Shaping a nanobody against Protein C10

The starting design is a nanobody that rests all three of its binding loops, CDR1, CDR2 and CDR3, on a mostly helical face of Protein C10 from Panpulmonata. Every structure and outcome here comes from computer prediction, and no binding was measured.

The target sequence is: MAYGKPHLTLHECKGALRDILDTFNLPENVAKLDEARLAAGNDMLKSMQNIFPTATQMQIQVIERYGFLADGEGLVQFTKVVRSYEDQDPDVRLLNSQLRSILLPPVTVTHPNVNQNGGS

The starting nanobody is: QVQLQESGGGLVQAGGSLRLSCAASGSTFGSLLTGWYRQAPGKQRELLASIIITGGTRYADSVKDRFTISRDNAKNTVYLQINSLKPEDTAVYYCNSLYIKGGFVLESYWGQGTQVTVSS

Modelled complex:
């Protein structure tokens, strides 16, 4: 059992990120993620609070296959490895960006500070 | 800054029970994932149980029939009920909680630990 940071090559890191994305796209998981987004309605913060716990369950299953502990410590170690490669490799940056777009849905905001009377 | 404080440890006779608490301060959000761990002198730290913010739980096989993890989101507190205690359960018990920080950064935090001592 590894006591320090787990060993991932760059190719394994990309593989793990692709596996996470594939896992999010399984029909069962798409339904769970969509339910989490809908439950929050238009509240962006509440949407993130619903999506991240759901996504954490899915990510833990994947990273365990790559030798990380299936817990919060393992997920933190995994994200540190990803960030180390993200600084070095554009493909990791792209894959991580795709992951972020699933976790944080796009926000279309016209006027978040709308005055009720037009700017009194 | 999130801070975790364990409590509820102490000296107990074999066959007895304790309820450990992991109280969080310094965050407006509940933890995504909290785990309870223990470490006896000269041994590796082991994961005993974990709970996600939406209530799903996991247990180590060695304790699954004796330990129960639960959470009170209103109090930002995670509990570990530890029953039918044996001298082998003597250890320092730790909690670790996973949080989201700005920009998709996940971080985990450890408490200081609480000693559980089980007498024969």
């Amino acid at each position: 059992m590894a006591y320090g940071k787990p060993h991932l090559t760059l190719h394994e890191c990309k593989g793990a990120l692709r596996d996470i994305l594939d896992t999010f796209n399984l029909p069962e998981n798409v339904a769970k993620l969509d339910e989490a987004r809908l439950a929050a309605g238009n509240d962006m913060l509440k949407s993130m609070q619903n999506i991240f716990p759901t996504a954490t369950q899915m990510q833990i299953q994947v990273i365990e296959r790559y030798g990380f502990l299936a817990d919060g410590e393992g997920l933190v170690q995994f994200t540190k490895v990803v960030r180390s490669y993200e600084d070095q490799d554009p493909d990791v940056r792209l894959l991580n960006s795709q992951l972020r777009s699933i976790l944080l849905p796009p926000v279309t905001v016209t006027h978040p500070n709308v005055n009720q009377n037009g700017g009194s | 800054q999130v801070q975790l404080q364990e409590s509820g440890g102490g000296l107990v006779q074999a066959g007895g029970s304790l309820r450990l608490s992991c109280a969080a301060s310094g965050s407006t959000f509940g933890s995504l994932l909290t785990g309870w761990y223990r470490q006896a002198p000269g041994k590796q730290r082991e994961l005993l149980a974990s709970i996600i913010i939406t209530g799903g739980t996991r247990y180590a096989d060695s304790v699954k029939d004796r330990f129960t993890i639960s959470r009170d989101n209103a109090k930002n507190t995670v509990y570990l009920q530890i029953n039918s205690l044996k001298p082998e359960d003597t250890a320092v018990y730790y909690c670790n909680s996973l949080y989201i920080k700005g920009g998709f950064v996940l971080e985990s935090y450890w408490g200081q630990g609480t000693q559980v001592t089980v007498s024969s």

Residues are numbered sequentially along each chain, without an antibody numbering scheme. CDR1 lies against the target's Leu45, Gln49, Phe52 and Pro53, and CDR2 against Pro53 and Gln57. CDR3 reaches Phe52, Gly72, Leu75 and Leu104, while the nanobody's framework Tyr37 hydrogen-bonds to the target's Asp71. Every swap is made in the nanobody and judged against the reference, the best design so far.

Does the Val105Asp variant lose affinity for the target? Val105, in CDR3, only grazes the target's Arg83. No, predicted affinity rises sharply, and this becomes the reference. Asp105 forms a salt bridge with Arg83, probably rewarding a negative charge placed beside a positive one. The nanobody's Arg58 also pairs with the target's Glu64, and its Phe104 picks up the target's Leu103.

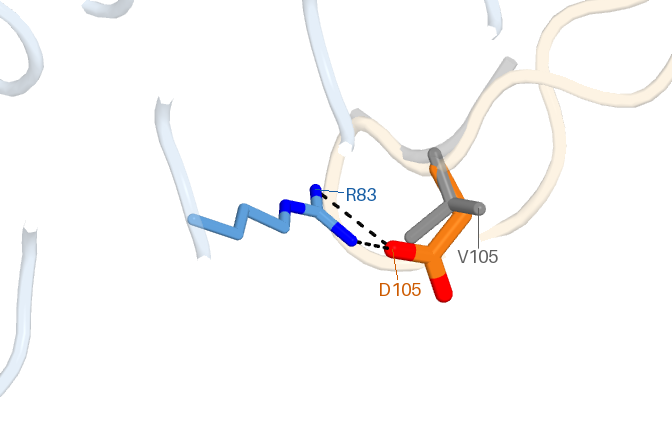
Val105Asp beside the target's Arg83, with the old side chain gray, the new one orange and target residues blue. Each close-up shows one of several predicted models, with close polar atoms joined by dashes; the text counts only contacts that most of the models share.

How does Leu32Gln/Ile100Tyr affect the bound state? Leu32 in CDR1 rests on the target's Phe52 and Pro53, and Ile100 in CDR3 also meets Phe52. The modelled complex is strongly destabilised. Gln32 keeps only Pro53, while Tyr100 touches Met48 and Phe52. A polar amide may suit this greasy patch poorly, or tyrosine may be too bulky, but the two effects cannot be separated.

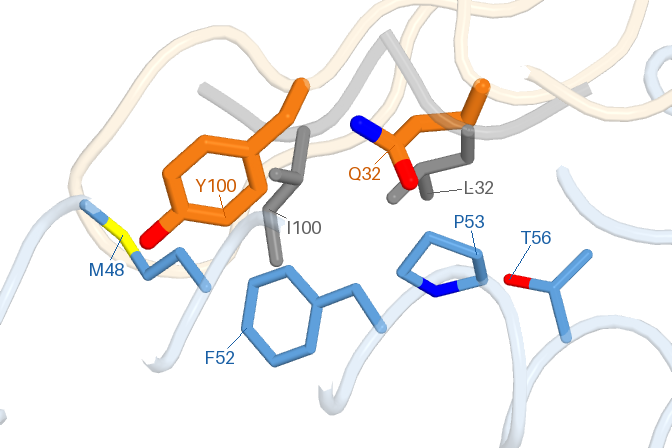
Leu32Gln/Ile100Tyr with the target's Met48, Phe52, Pro53 and Thr56.

How does Ile52Thr stack up against the reference? In the reference, this CDR2 isoleucine leans on the target's Pro53 and Gln57. The variant falls behind in predicted binding. Thr52 retains only Gln57, and the nanobody's Leu47 loses the target's Asp71. The smaller, more polar side chain probably covers this surface less well.

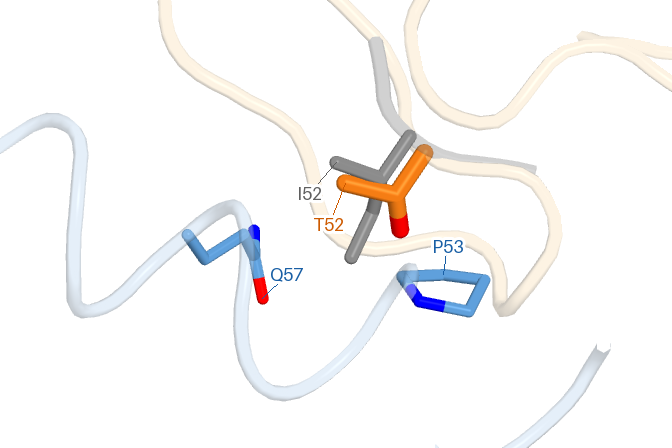
Ile52Thr with the target's Pro53 and Gln57.

Is Leu98Gln likely to harm binding? Leu98, in CDR3, sits against the target's Gly72. Yes, the predicted harm is severe, and the nanobody no longer settles into a reliable pose. Glycine lets a neighbour come close to the helix backbone, where a polar amide might be buried without partners.

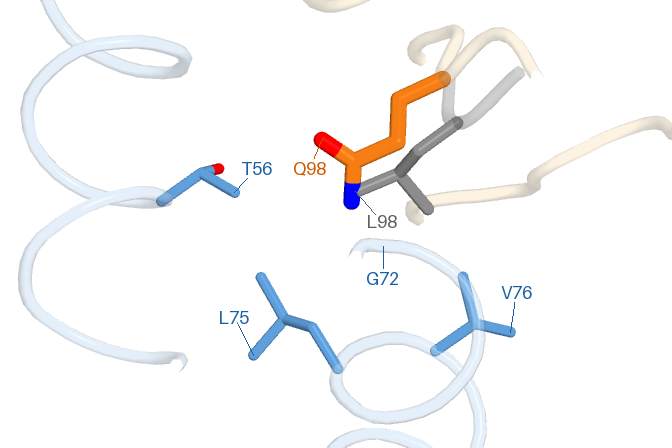
Leu98Gln with the target's Thr56, Gly72, Leu75 and Val76.

Does Phe29Leu give up affinity? The CDR1 ring spans the target's Leu45, Met48 and Gln49. Yes, affinity is predicted to fall. Leu29 reaches only Leu45, which suggests that hydrophobicity alone is not enough without the ring's breadth.

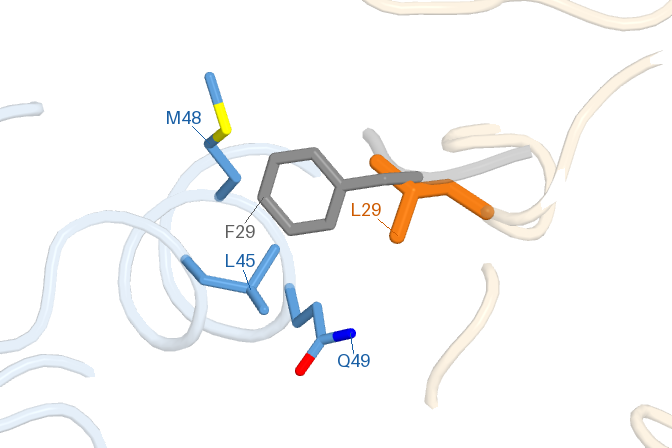
Phe29Leu with the target's Leu45, Met48 and Gln49.

What does Gly56Ser do to the bound state? Gly56, in CDR2, just brushes the target's Gln57. Predicted stability is essentially unaltered, so the reference stays. Serine is equally peripheral. The nanobody's Leu47 loses the target's Asp71 and its Arg58 loses Glu64, so those contacts may matter little.

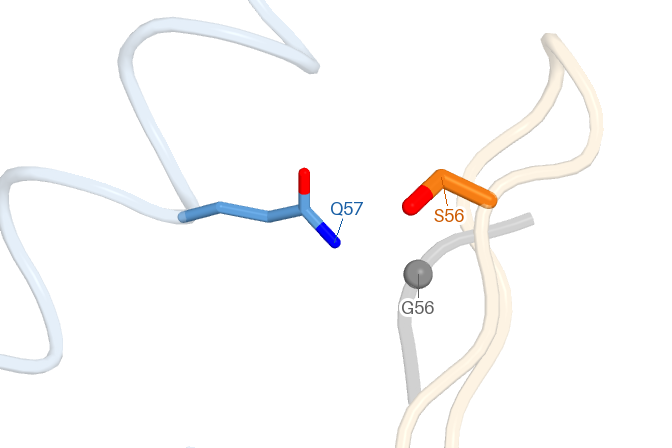
Gly56Ser beside the target's Gln57.

Where does Asn96Arg stand against the reference? Asn96, at the base of CDR3, makes only glancing contact with the target's Glu73. It lands far behind in predicted binding, with no dependable pose. Although arginine could in principle pair with the glutamate, there may be too little room for so long a side chain.

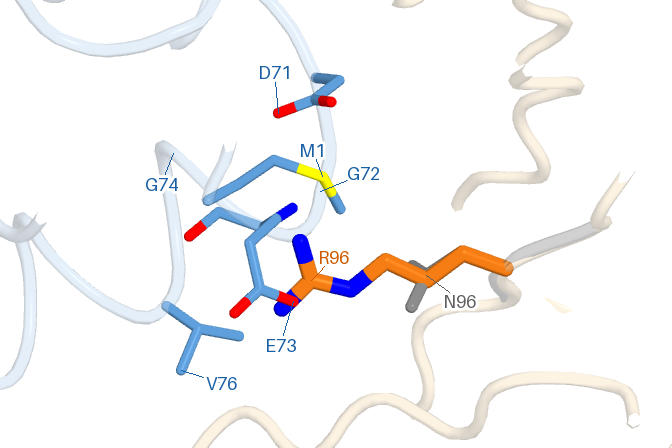
Asn96Arg, laid onto the earlier design's pose, with the target's Met1, Asp71, Gly72, Glu73, Gly74 and Val76.

Would Ile100Leu be harmful to binding? Ile100 presses on the target's Phe52. No, it is predicted to help, and the swap joins Asp105 in the reference. Leu100 touches the same residue, so the contacts do not explain the gain. Moving the branch away from the backbone may allow an easier fit against the ring.

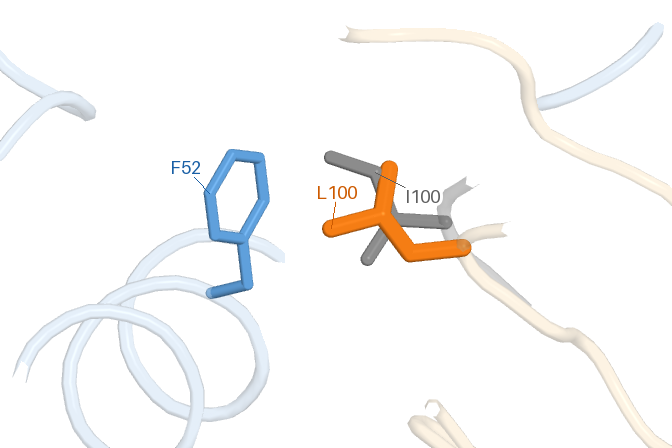
Ile100Leu beside the target's Phe52.

Does the Phe104Asp variant lose affinity? This CDR3 ring nestles among the target's Phe52, Arg100, Leu103 and Leu104, and its backbone hydrogen-bonds to Arg83. Yes, computed affinity drops. Asp104 makes a salt bridge with Arg100 but abandons the other contacts. One charge pair apparently cannot replace a well-filled hydrophobic pocket.

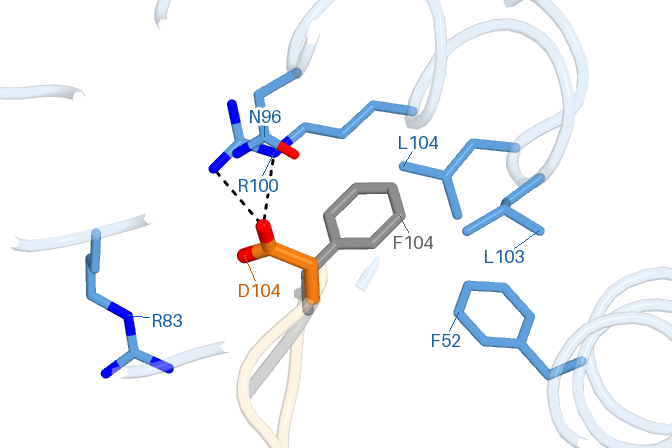
Phe104Asp with the target's Phe52, Arg83, Asn96, Arg100, Leu103 and Leu104.

How would you characterise the impact of Ile53Ser? Ile53, in CDR2, lies on the target's Pro53. The modelled bound state is about as stable as before, and the swap is set aside. Ser53 merely skims Gln49 and Pro53, so isoleucine's packing seems to contribute little.

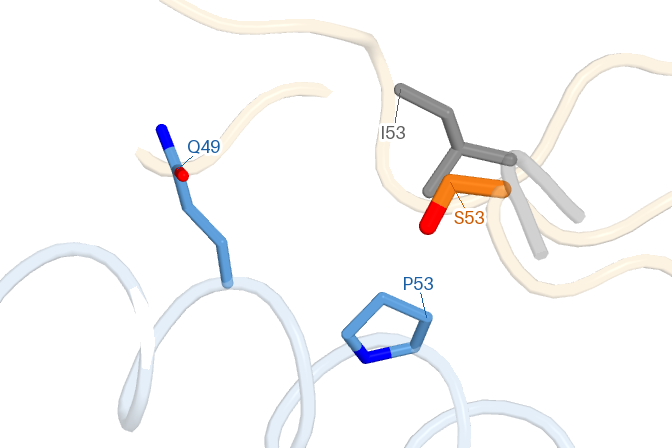
Ile53Ser with the target's Gln49 and Pro53.

How does Ile52Thr/Thr54Ile compare with the reference? In CDR2, Ile52 contacts the target's Pro53 and Gln57, while Thr54 hardly reaches Pro53. The pair trails in predicted binding. Thr52 keeps both partners this time and Ile54 settles onto Pro53, so the contacts offer no explanation. Ile52Thr was unfavourable alone and may be responsible again, leaving the role of Ile54 uncertain.

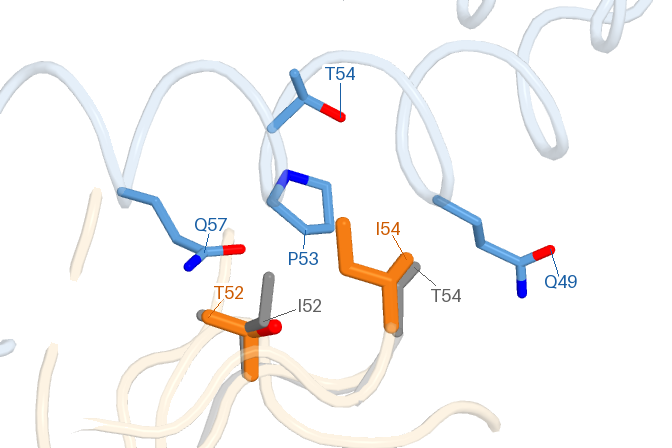
Ile52Thr/Thr54Ile with the target's Gln49, Pro53, Thr54 and Gln57.

Is Phe104Leu likely to hurt? The ring fills the pocket formed by the target's Phe52, Arg100, Leu103 and Leu104, with a backbone hydrogen bond to Arg83. Yes, binding is expected to suffer. The leucine loses the target's Leu104 and that hydrogen bond, although the nanobody's Gln44 newly meets the target's Tyr3. As with aspartate, a smaller side chain seems to underfill the pocket.

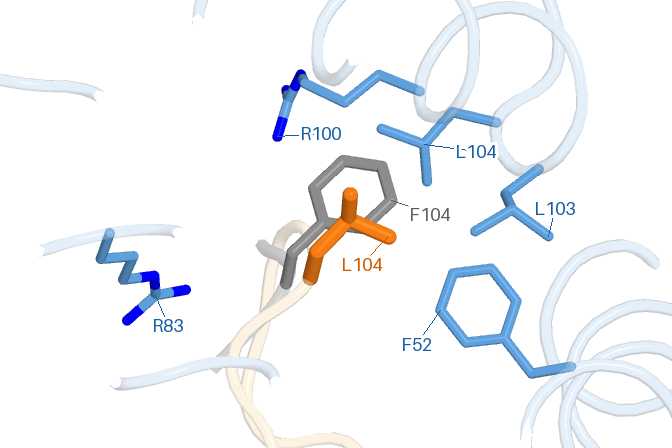
Phe104Leu with the target's Phe52, Arg83, Arg100, Leu103 and Leu104.

Does Gly30Ile/Ile53Ser cost affinity? Gly30, in CDR1, has no lasting contact with the target, and Ile53 rests on its Pro53. No, predicted affinity improves, and both swaps enter the reference. Ile30 covers the target's Leu45, Met48 and Gln49, while Ser53 only brushes Gln49 and Pro53. The nanobody's Phe29 lets go of Gln49, and its Thr54 closes onto Pro53. Since Ile53Ser alone was neutral, the gain probably comes from Ile30 covering a largely nonpolar patch.

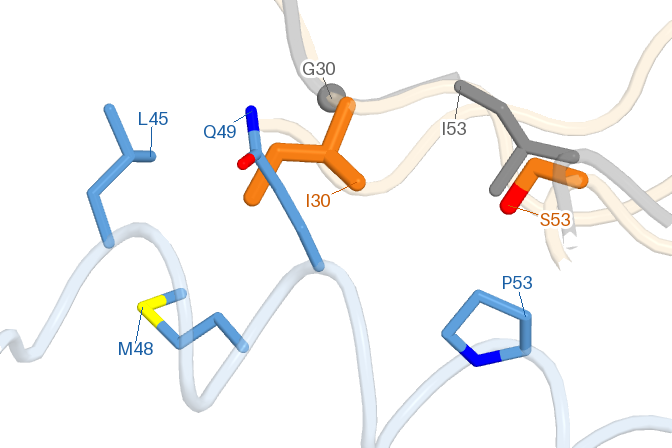
Gly30Ile/Ile53Ser with the target's Leu45, Met48, Gln49 and Pro53.

What is the effect of Ser108Ala on the bound state? Ser108, in CDR3, lightly touches the target's Glu73 and Val76. The complex is predicted to be less stable. Alanine makes the same faint contacts, but Ile30, over in CDR1, loses its hold on the target. Removing the hydroxyl may shift how the nanobody sits, though the local contacts do not show why.

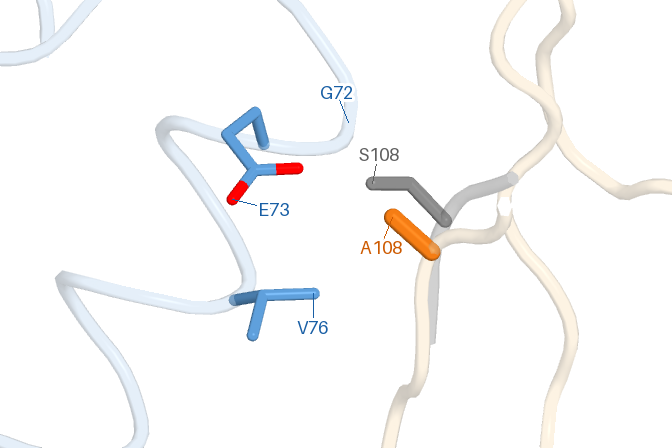
Ser108Ala with the target's Gly72, Glu73 and Val76.

How does Thr54Leu measure up to the reference? The nanobody's Thr54 now sits against the target's Pro53. The variant comes out behind in predicted binding. Leu54 only skirts the target's Asn50, Pro53 and Thr54. A compact side chain branched near the backbone may fit better here, as both threonine and isoleucine can lie against the proline.

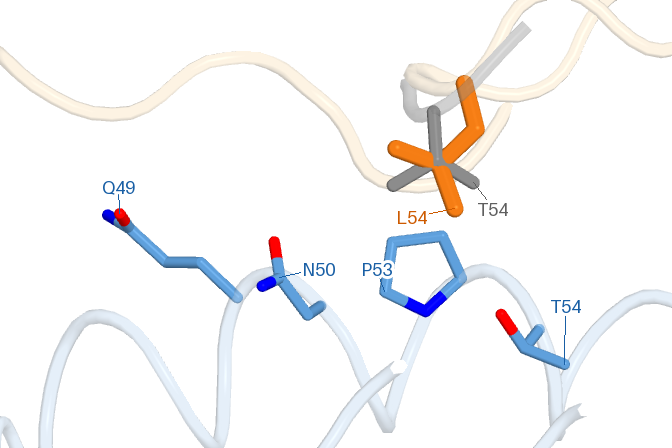
Thr54Leu with the target's Gln49, Asn50, Pro53 and Thr54.

Is Phe104Trp likely to be harmful? Phe104 still sits among the target's Phe52, Arg100, Leu103 and Leu104. No, it is predicted to be neutral, and phenylalanine stays. Tryptophan keeps the same partners, suggesting that the pocket welcomes a large aromatic ring but gains nothing from extra size.

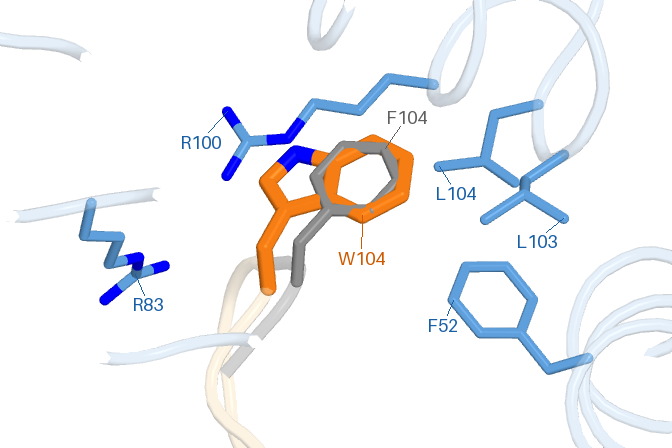
Phe104Trp with the target's Phe52, Arg83, Arg100, Leu103 and Leu104.

Does Leu32Ile lose affinity? Leu32 lies across the target's Phe52 and Pro53. Yes, modelled affinity declines. Ile32 keeps both and adds Thr56, but Ile30 comes away from the target's Leu45, Met48 and Gln49, with Phe29 regaining only Leu45. Branching closer to the backbone may reshape CDR1 at the expense of that patch.

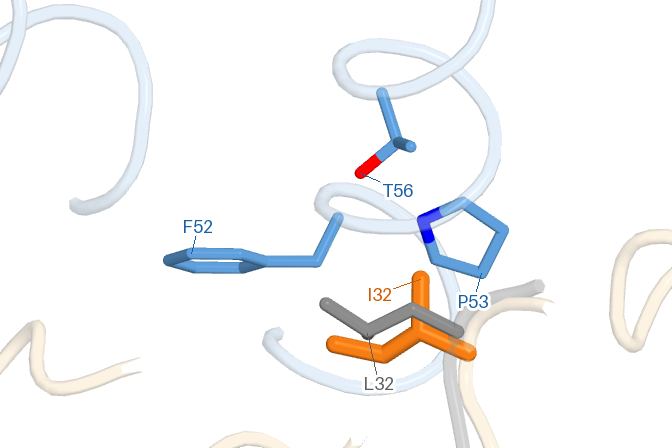
Leu32Ile with the target's Phe52, Pro53 and Thr56.

The best design overall is Gly30Ile/Ile53Ser/Ile100Leu/Val105Asp, with a confidently modelled interface and far better predicted binding than the start.

Its sequence is: QVQLQESGGGLVQAGGSLRLSCAASGSTFISLLTGWYRQAPGKQRELLASIISTGGTRYADSVKDRFTISRDNAKNTVYLQINSLKPEDTAVYYCNSLYLKGGFDLESYWGQGTQVTVSS

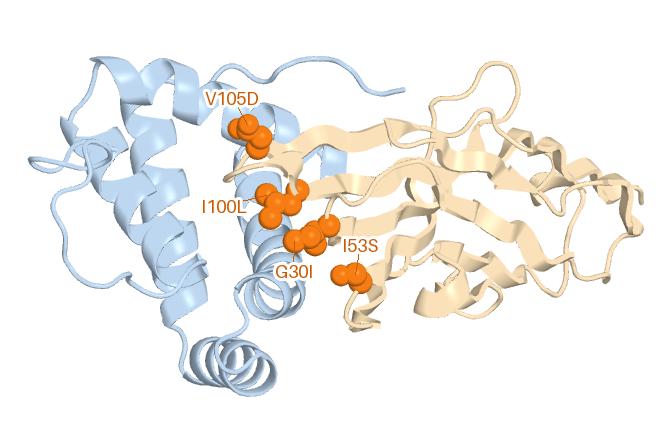
The final complex, with the target pale blue, the nanobody pale orange and the side chains that differ from the start as orange spheres.

The predictions favour a binder with well-fitted hydrophobic side chains and one well-placed charge. On the nanobody, that means Asp105 facing the target's Arg83, and phenylalanine or tryptophan at 104 in the pocket beside the target's Leu103 and Leu104. Leucines at 32 and 100 flank the target's Phe52, and Leu98 covers its Gly72. Ile30 takes the patch formed by the target's Leu45, Met48 and Gln49, while Ile52 and Thr54 rest on its Pro53.

Nanobody positions 53 and 56 tolerate serine. The predictions argue against smaller side chains at 29, 52 and 104, glutamine at 98, arginine at 96 and leucine at 54. Even the mild-looking Leu32Ile and Ser108Ala are best avoided, since both coincide with Ile30 leaving the target.